# Substitutions in a nanobody against ferrous iron transport protein A

A phenylalanine in a loop, flanked by alanines, is the most distinctive residue of this site on bacterial ferrous iron transport protein A. The site also takes in neighbouring strands, and the binder is a 125-residue nanobody. Every verdict on binding is computed from predicted structures, and nothing is measured.

Target sequence: MVERIPLTDMKTGETGKVVEILAGRGVHNRLRALGLRDGVKVTKVSAAFARGPVVLQVYGAQTALGFGISHKIIVDVKR

Starting nanobody: QVQLVESGGGSVQAGGSLRLSCAASGKTSNILQMGWFRQAPGKEREGVAALLIRFGITYYADSVKGRFTVSLDNAKNTVYLQMNSLKPEDTALYYCAAESVWRDSSGKIQGELYWGQGTQVTVSA

Backbone model:
Amino acid sequence: MVERIPLTDMKTGETGKVVEILAGRGVHNRLRALGLRDGVKVTKVSAAFARGPVVLQVYGAQTALGFGISHKIIVDVKR
Amino acid sequence: QVQLVESGGGSVQAGGSLRLSCAASGKTSNILQMGWFRQAPGKEREGVAALLIRFGITYYADSVKGRFTVSLDNAKNTVYLQMNSLKPEDTALYYCAAESVWRDSSGKIQGELYWGQGTQVTVSA
């Protein structure tokens, strides 16, 4: 079963496919520079402490994104 | 497994300072972040401050920015919360938390949260 959820709702270790980024062009361009765009696989590495930064893995590299941007990234997860 | 032992709580008058300590022991090499939560009676538990160890990033709740500082002593595996300019609304039970993250033998990312017992902080007017 495939569920469509915000990235911030992914569980630790879960991999999803980016399907939408609910942000303007500037945020889109910054995320593309990190390898985050429609169709890209992303793995959730950390459970966020409250509303702190989220740690992700994209193409084998780990990066931290603020909660504000992360909850606007929509992914499909197979559950 | 990780064990967390908090200390440093107590009572202080408004405007005062306290320093909380949280010593981590056990399998500490996989700890990705450590930090502090608090819960006052009748309120929701909230994150206070945390340190993403591998990234060198600290973050703070808005209500404590400029007053609280989280820091780590790697040699002692101990995280600290320096609390300055304390206010009565800072009164709460303060918990240390740690998140360990690792890859298992099949390459999957696994995670576990560990909690301390809590230490009471009381700030009188």
């Amino acid at each position: 079963m495939v569920e469509r959820i915000p990235l911030t709702d992914m569980k630790t270790g879960e991999t999803g496919k980016v399907v939408e980024i609910l942000a303007g062009r500037g945020v889109h361009n910054r995320l593309r520079a990190l390898g985050l765009r429609d169709g890209v696989k992303v793995t959730k590495v950390s459970a966020a402490f409250a509303r702190g930064p989220v740690v992700l893995q994209v193409y084998g590299a780990q990066t931290a994104l603020g909660f504000g941007i992360s909850h606007k990234i929509i992914v499909d997860v197979k559950r | 497994q990780v064990q967390l032992v908090e200390s440093g709580g107590g009572s202080v008058q408004a405007g005062g300072s306290l320093r909380l300590s949280c010593a981590a022991s056990g399998k500490t090499s996989n700890i990705l972040q450590m930090g502090w939560f608090r819960q006052a009676p009748g309120k929701e538990r909230e994150g206070v401050a945390a340190l993403l160890i591998r990234f060198g990033i600290t973050y703070y709740a808005d209500s404590v920015k400029g007053r609280f500082t989280v820091s780590l002593d790697n040699a002692k595996n101990t995280v600290y919360l320096q609390m300055n300019s304390l206010k009565p609304e800072d009164t709460a039970l303060y918990y240390c938390a740690a998140e360990s993250v690792w890859r298992d033998s099949s390459g999957k990312i696994q995670g576990e949260l560990y909690w301390g017992q809590g230490t009471q902080v009381t700030v009188s007017a």

Positions are counted sequentially along each chain, without an antibody numbering scheme. At the start, target F49 sits among binder Q33, F37, A50, Y59, A97, E99 and L113, while binder L52 and F55 rest on the strands.

## G to A at position 35 and F to N at position 55

Binder G35, in CDR1, only grazes target F49. Binder F55, in CDR2, lies across target V55, Q62, T63 and A64. In comparison to the starting design, this mutant shows a large loss of predicted affinity.

It cannot be placed reliably on the target, so its contacts are unknown. Asparagine may cover the strands poorly, or the added methyl may crowd the space near target F49, but the two effects cannot be separated. Neither substitution is kept.

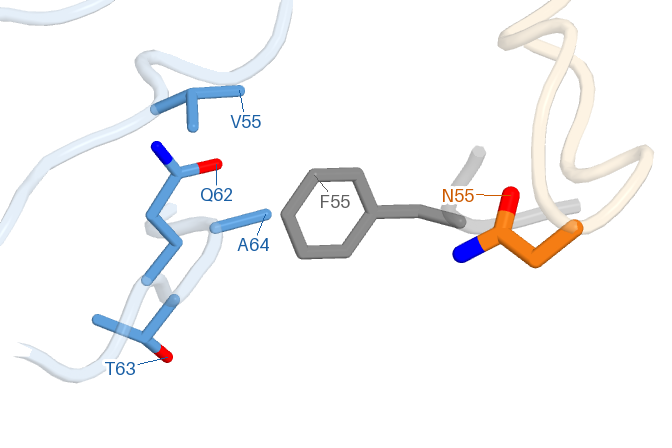
F to N at position 55, overlaid on the earlier pose, with the old side chain gray, the new one orange and target V55, Q62, T63 and A64 blue. Only one of the repeated predictions is pictured each time, with dashes for its possible hydrogen bonds; a bond that most other predictions lack is treated as absent in the text.

## A to V at position 98 and L to I at position 113

Both positions are in the binder's CDR3, where A98 brushes target F49 and L113 rests against it. Under the two substitutions, predicted affinity goes up.

Binder I113 still meets target F49, V98 has no lasting target contact, and binder V101 gains contact with target V45. The two beta-branched side chains may favor a better CDR3 shape, though neither can be credited alone. This becomes the best design so far.

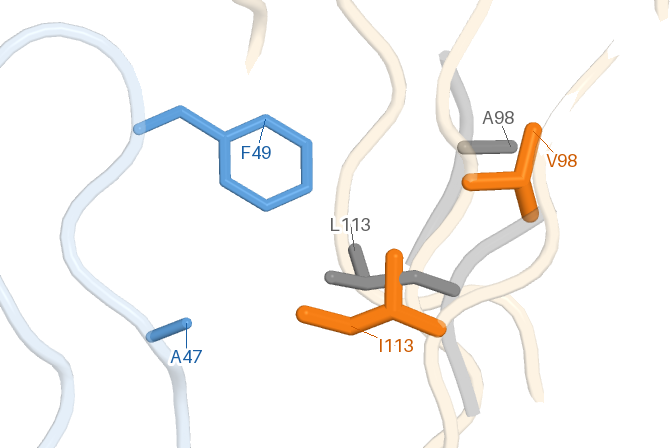
A to V at position 98 and L to I at position 113, with target A47 and F49.

## Q to R at position 110

Binder Q110, in CDR3, makes only glancing contact with target T12. With arginine in place, the nanobody is expected to bind about as well as the best design so far.

The new side chain is just as loosely engaged, so its positive charge probably finds no partner. Glutamine stays.

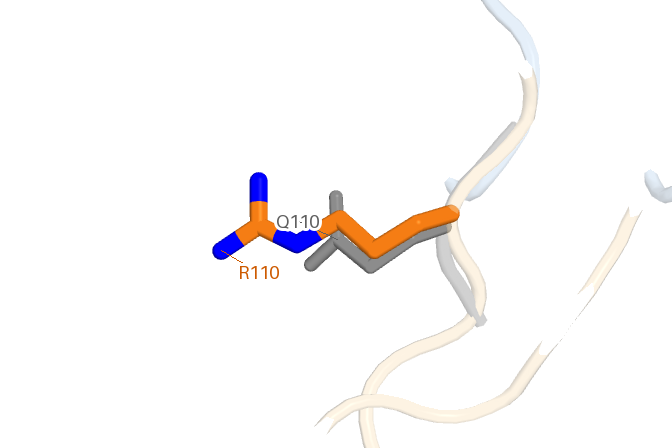
Q to R at position 110, with no target residue near enough to draw.

## R to K at position 103

Binder R103, in CDR3, hydrogen bonds to target Q57. Upon substitution with lysine, the complex is predicted to form about as readily as before.

Lysine keeps the charge but holds no steady contact, and binder V101 leaves target V45. These interactions seem to add little in this setting. Arginine is retained.

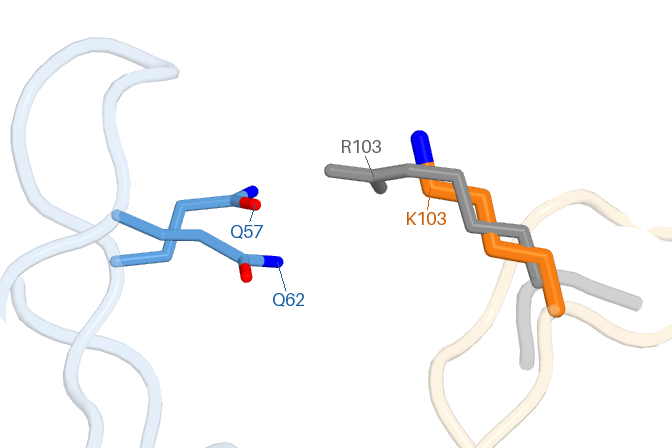
R to K at position 103, with target Q57 and Q62.

## L to Q at position 32

Binder L32, in CDR1, leans on target S46. Glutamine here appears inconsequential for predicted binding.

It trades that contact for a hydrogen bond to the backbone of target V45, plausibly an even exchange once the cost of taking an amide out of water is paid. The mutant is set aside.

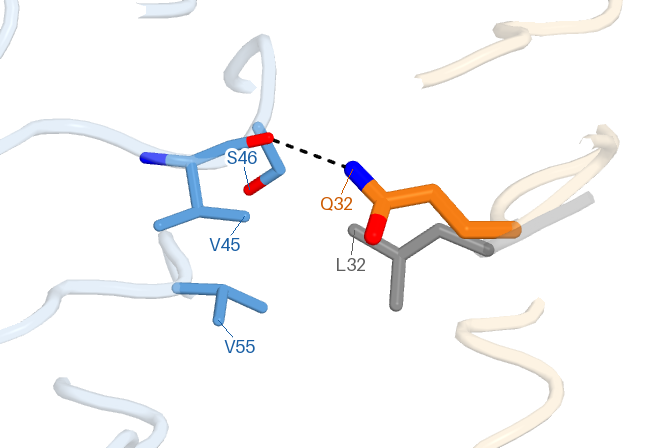
L to Q at position 32, with target V45, S46 and V55.

## M to F at position 34

Binder M34, in CDR1, scarcely reaches target F49. Computed against the best design so far, the outcome for phenylalanine is flat for binding.

The ring makes equally faint contact, and binder V101 loses its contact with target V45. This side chain probably faces the nanobody's core, where extra bulk offers the target nothing. Methionine stays.

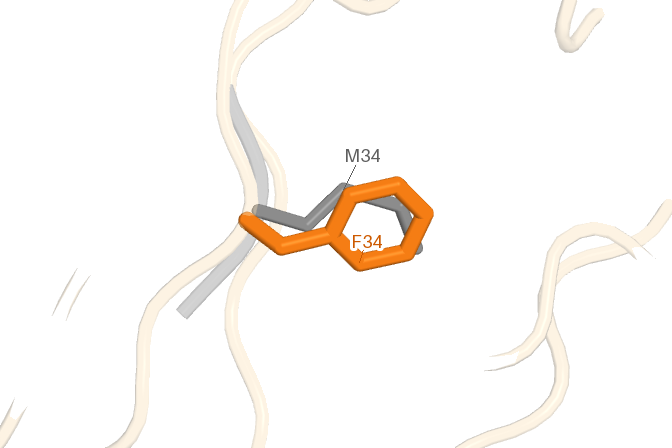
M to F at position 34, with no target residue close enough to show.

## E to Q at position 99

In the best design so far, CDR3 residue E99 lies against target S46, A47 and F49 and hydrogen bonds to target T12 and the A47 backbone. In comparison, the binder carrying glutamine shows a gain in predicted affinity.

Q99 keeps those contacts and adds a hydrogen bond to the backbone of target V45. Binder L32 now reaches V45 too, while binder I113 leaves target F49. An amide can donate to a backbone carbonyl, which a charged carboxylate cannot, and it is less costly to bury. Either may explain the gain, and the substitution is carried forward.

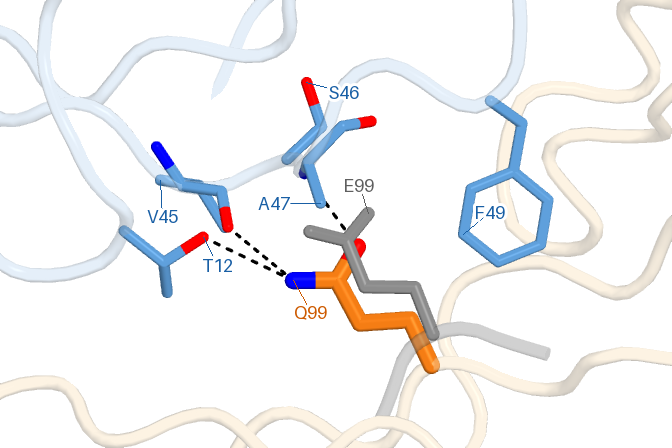
E to Q at position 99, with target T12, V45, S46, A47 and F49.

## Y to F at position 59

Binder Y59, in CDR2, lines target F49, A50, G52 and P53 and hydrogen bonds to the F49 backbone. Under the change to phenylalanine, modelled affinity goes down.

The ring contacts survive, but the hydrogen bond goes with the hydroxyl. Binder L32 and Q99 also lose their hold on target V45, as does binder I109 on target Q57. The hydroxyl likely helps seat the target loop, and tyrosine is kept.

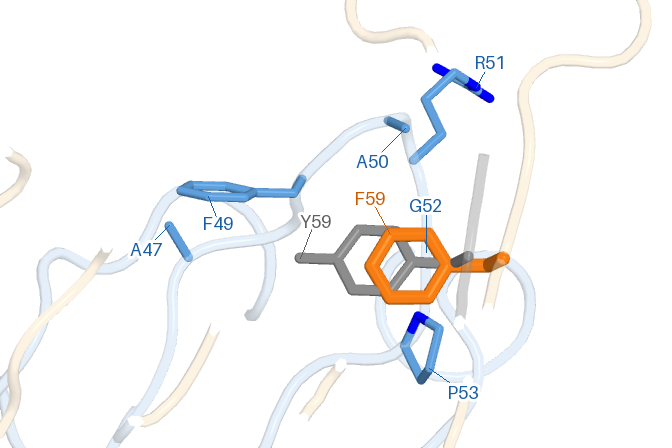
Y to F at position 59, with target F49, A50, G52 and P53.

## Y to S at position 59

This mutant puts a small hydroxyl side chain in place of binder Y59, which both covers the target loop and bonds to its backbone. With serine in place, the nanobody is expected to bind far worse than the best design so far.

Serine bonds to the backbone of target F49, but the ring's packing is gone, along with the same contacts to target V45 and Q57. New links from binder Q33 to the target F49 backbone and from binder I57 to target P53 do not compensate. Together, the two mutants suggest that ring and hydroxyl both matter, the ring more. Tyrosine stays.

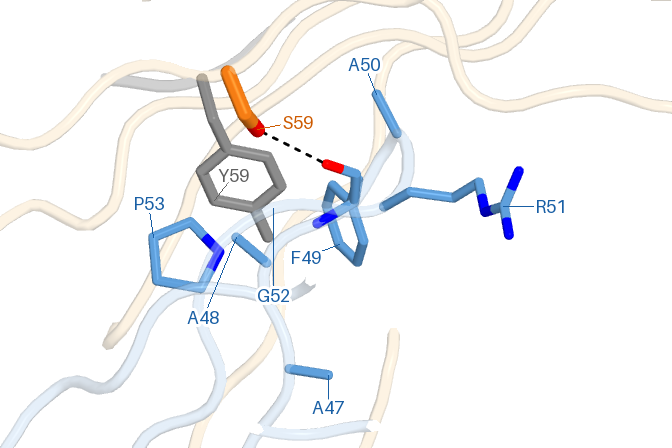
Y to S at position 59, with target residues A47 through P53.

## Q to A at position 33

Binder Q33, in CDR1, hydrogen bonds to the backbone of target A47 and sits against target F49. Upon substitution with alanine, the complex is predicted to form far less readily.

Alanine still meets F49 but loses the hydrogen bond. Binder Y59 lets go of target F49, and binder I109 replaces L32 against target V45. Glutamine may therefore position the loop for its neighbours as well as itself. The mutant is dropped.

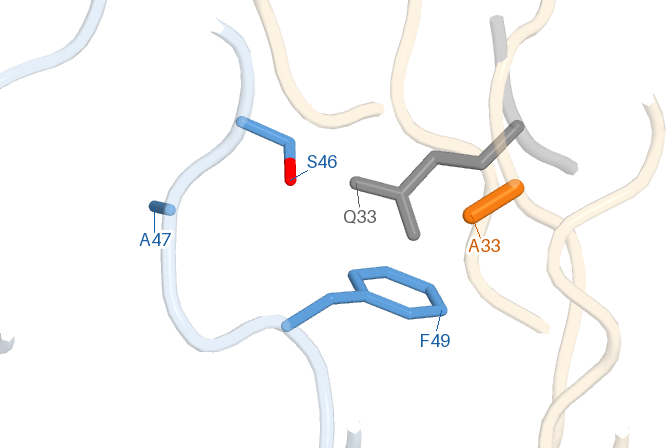
Q to A at position 33, with target S46, A47 and F49.

## A to Y at position 97

Binder A97, at the base of CDR3, sits directly against target F49. Tyrosine here appears severely detrimental to predicted binding.

Despite its size, it only skims F49. Binder Q33 and Q99 gain hydrogen bonds to target S46, but target F49 loses its packing with Q33 and its backbone bond to binder Y59. The bulky ring probably takes up room that the target phenylalanine needs. Alanine stays.

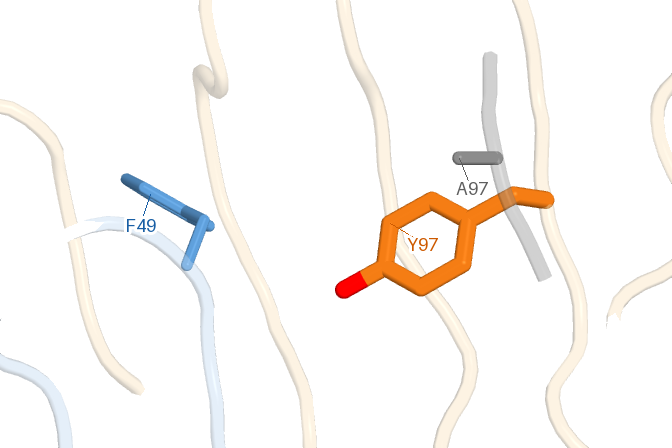
A to Y at position 97, with target F49.

## Q to G at position 99

Binder Q99 bonds to target T12 and the V45 and A47 backbone while lying along target S46, A47 and F49. Computed against the best design so far, the outcome for glycine is strongly negative for binding.

Only faint contact with target A47 and F49 remains here, and binder Y59 also detaches from F49. Binder V101 and I113 find target S46 and A48, respectively, without making up the loss. Removing the side chain likely strips away a polar wall of the pocket and may loosen CDR3. Glutamine is retained.

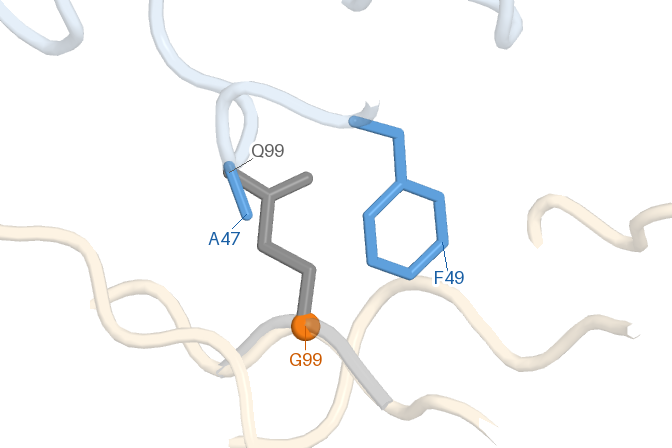
Q to G at position 99, with the old binder overlaid on the new pose beside target A47 and F49.

## F to W at position 55

Binder F55 covers the strand patch formed by target V55, Q62, T63 and A64. In comparison to the best design so far, the binder carrying tryptophan shows a gain in predicted affinity.

It touches the same target residues, so the contacts alone do not explain the gain. The broader indole may cover this patch more fully. The substitution is carried forward.

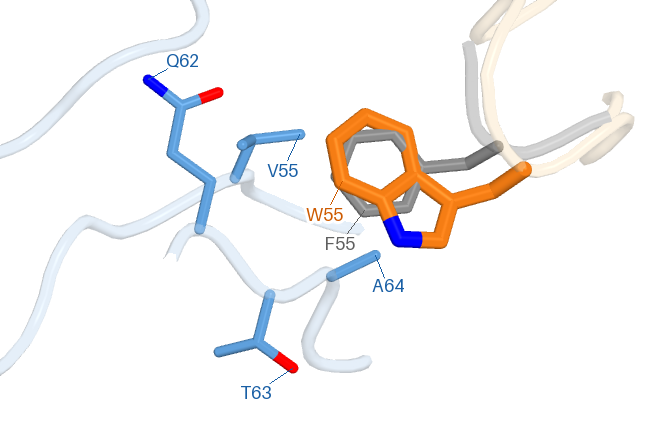
F to W at position 55, with target V55, Q62, T63 and A64.

## Q to L at position 33

In the updated design, binder Q33 still bonds to the target A47 backbone and touches target F49. Under the change to leucine, predicted affinity goes down sharply.

Leucine keeps the F49 contact but has no polar group for the backbone. Binder L32 shifts from target V45 to V55, binder I109 shifts from target T43 to V45, and binder Y59 loses target A50. Similar bulk apparently cannot stand in for the amide, and glutamine stays.

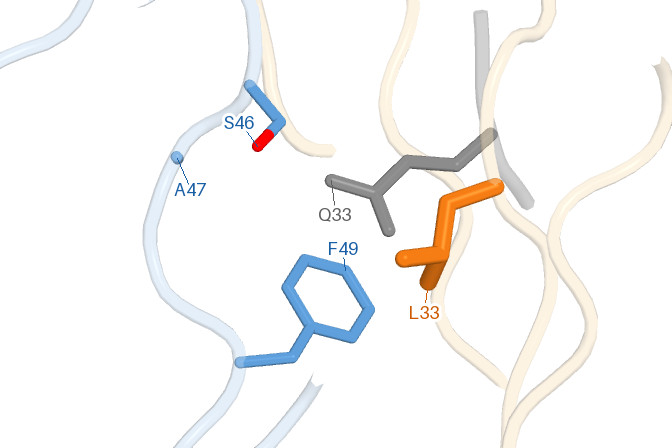
Q to L at position 33, with target S46, A47 and F49.

## Q to R at position 33

Here a longer, charged side chain replaces binder Q33 beside target A47 and F49. With arginine in place, the nanobody is expected to bind far worse than the best design so far.

Arginine keeps both of glutamine's contacts and even adds hydrogen bonds to target S46 and the P53 backbone. Around it, however, binder L32 leaves target V45 and S46, and binder L52 leaves target P53, while binder F37, I109 and I113 pick up contacts. Extra length and a partly buried charge may cost more than the new bonds return. The mutant is dropped.

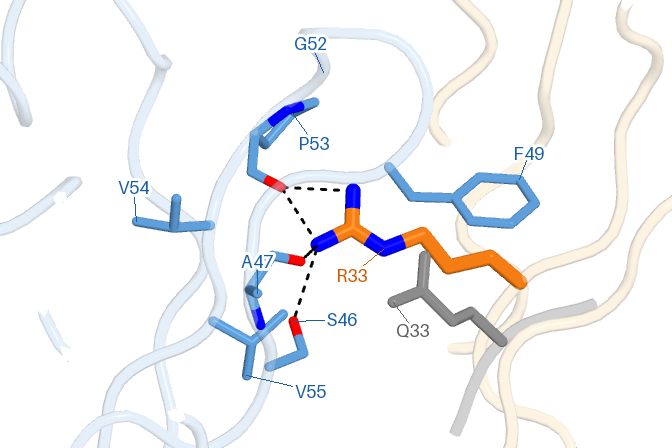
Q to R at position 33, with target S46, A47, F49 and P53.

## Q to L at position 33 and I to T at position 109

Binder Q33 engages target A47 and F49, while binder I109, in CDR3, rests on target G13, T43 and Q57. Upon the double substitution, the complex is predicted to form far less readily.

No dependable binding arrangement emerges. Leucine at position 33 already causes a large predicted loss alone, so the part played by the smaller, more polar threonine is unknown. Neither substitution is kept.

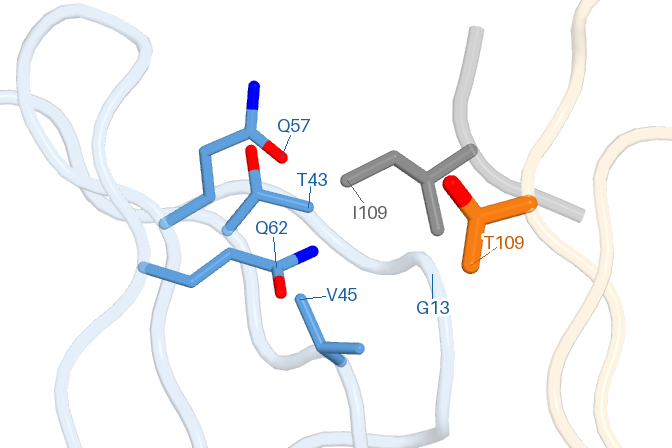
I to T at position 109, with target G13, T43, V45, Q57 and Q62.

## The resulting design

The best design overall carries F to W at position 55, A to V at position 98, E to Q at position 99 and L to I at position 113. It is predicted to bind far better than the starting nanobody, and its interface is modelled with confidence.

Final nanobody: QVQLVESGGGSVQAGGSLRLSCAASGKTSNILQMGWFRQAPGKEREGVAALLIRWGITYYADSVKGRFTVSLDNAKNTVYLQMNSLKPEDTALYYCAVQSVWRDSSGKIQGEIYWGQGTQVTVSA

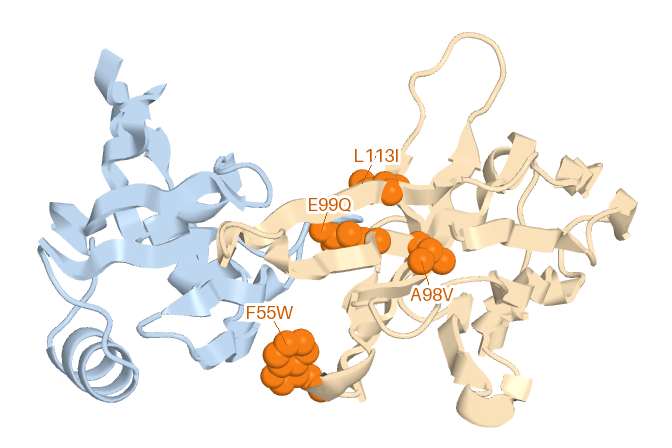
The whole final complex, with the target pale blue, the binder pale orange and side chains that differ from the start as orange spheres.

## What this target wants from a binder

The predictions favor a pocket that leaves room for target F49 and hydrogen bonds to the backbone of its loop. Binder F37, A50 and a small residue at position 97 line that pocket. Neutral glutamines at positions 33 and 99 hold the backbone, and tyrosine at position 59 supplies both a ring and a hydroxyl.

On the target's strands, the predictions favor a broad aromatic at binder position 55, with tryptophan ahead of phenylalanine. Binder V98 and I113 are favored as a pair, while the single substitutions tried at positions 32, 34, 103 and 110 make little difference.

The predictions argue against a bulky ring at position 97, glycine at position 99, and removing either the ring or the hydroxyl at position 59. At position 33 they disfavor short, nonpolar and long charged replacements alike, even one that adds hydrogen bonds.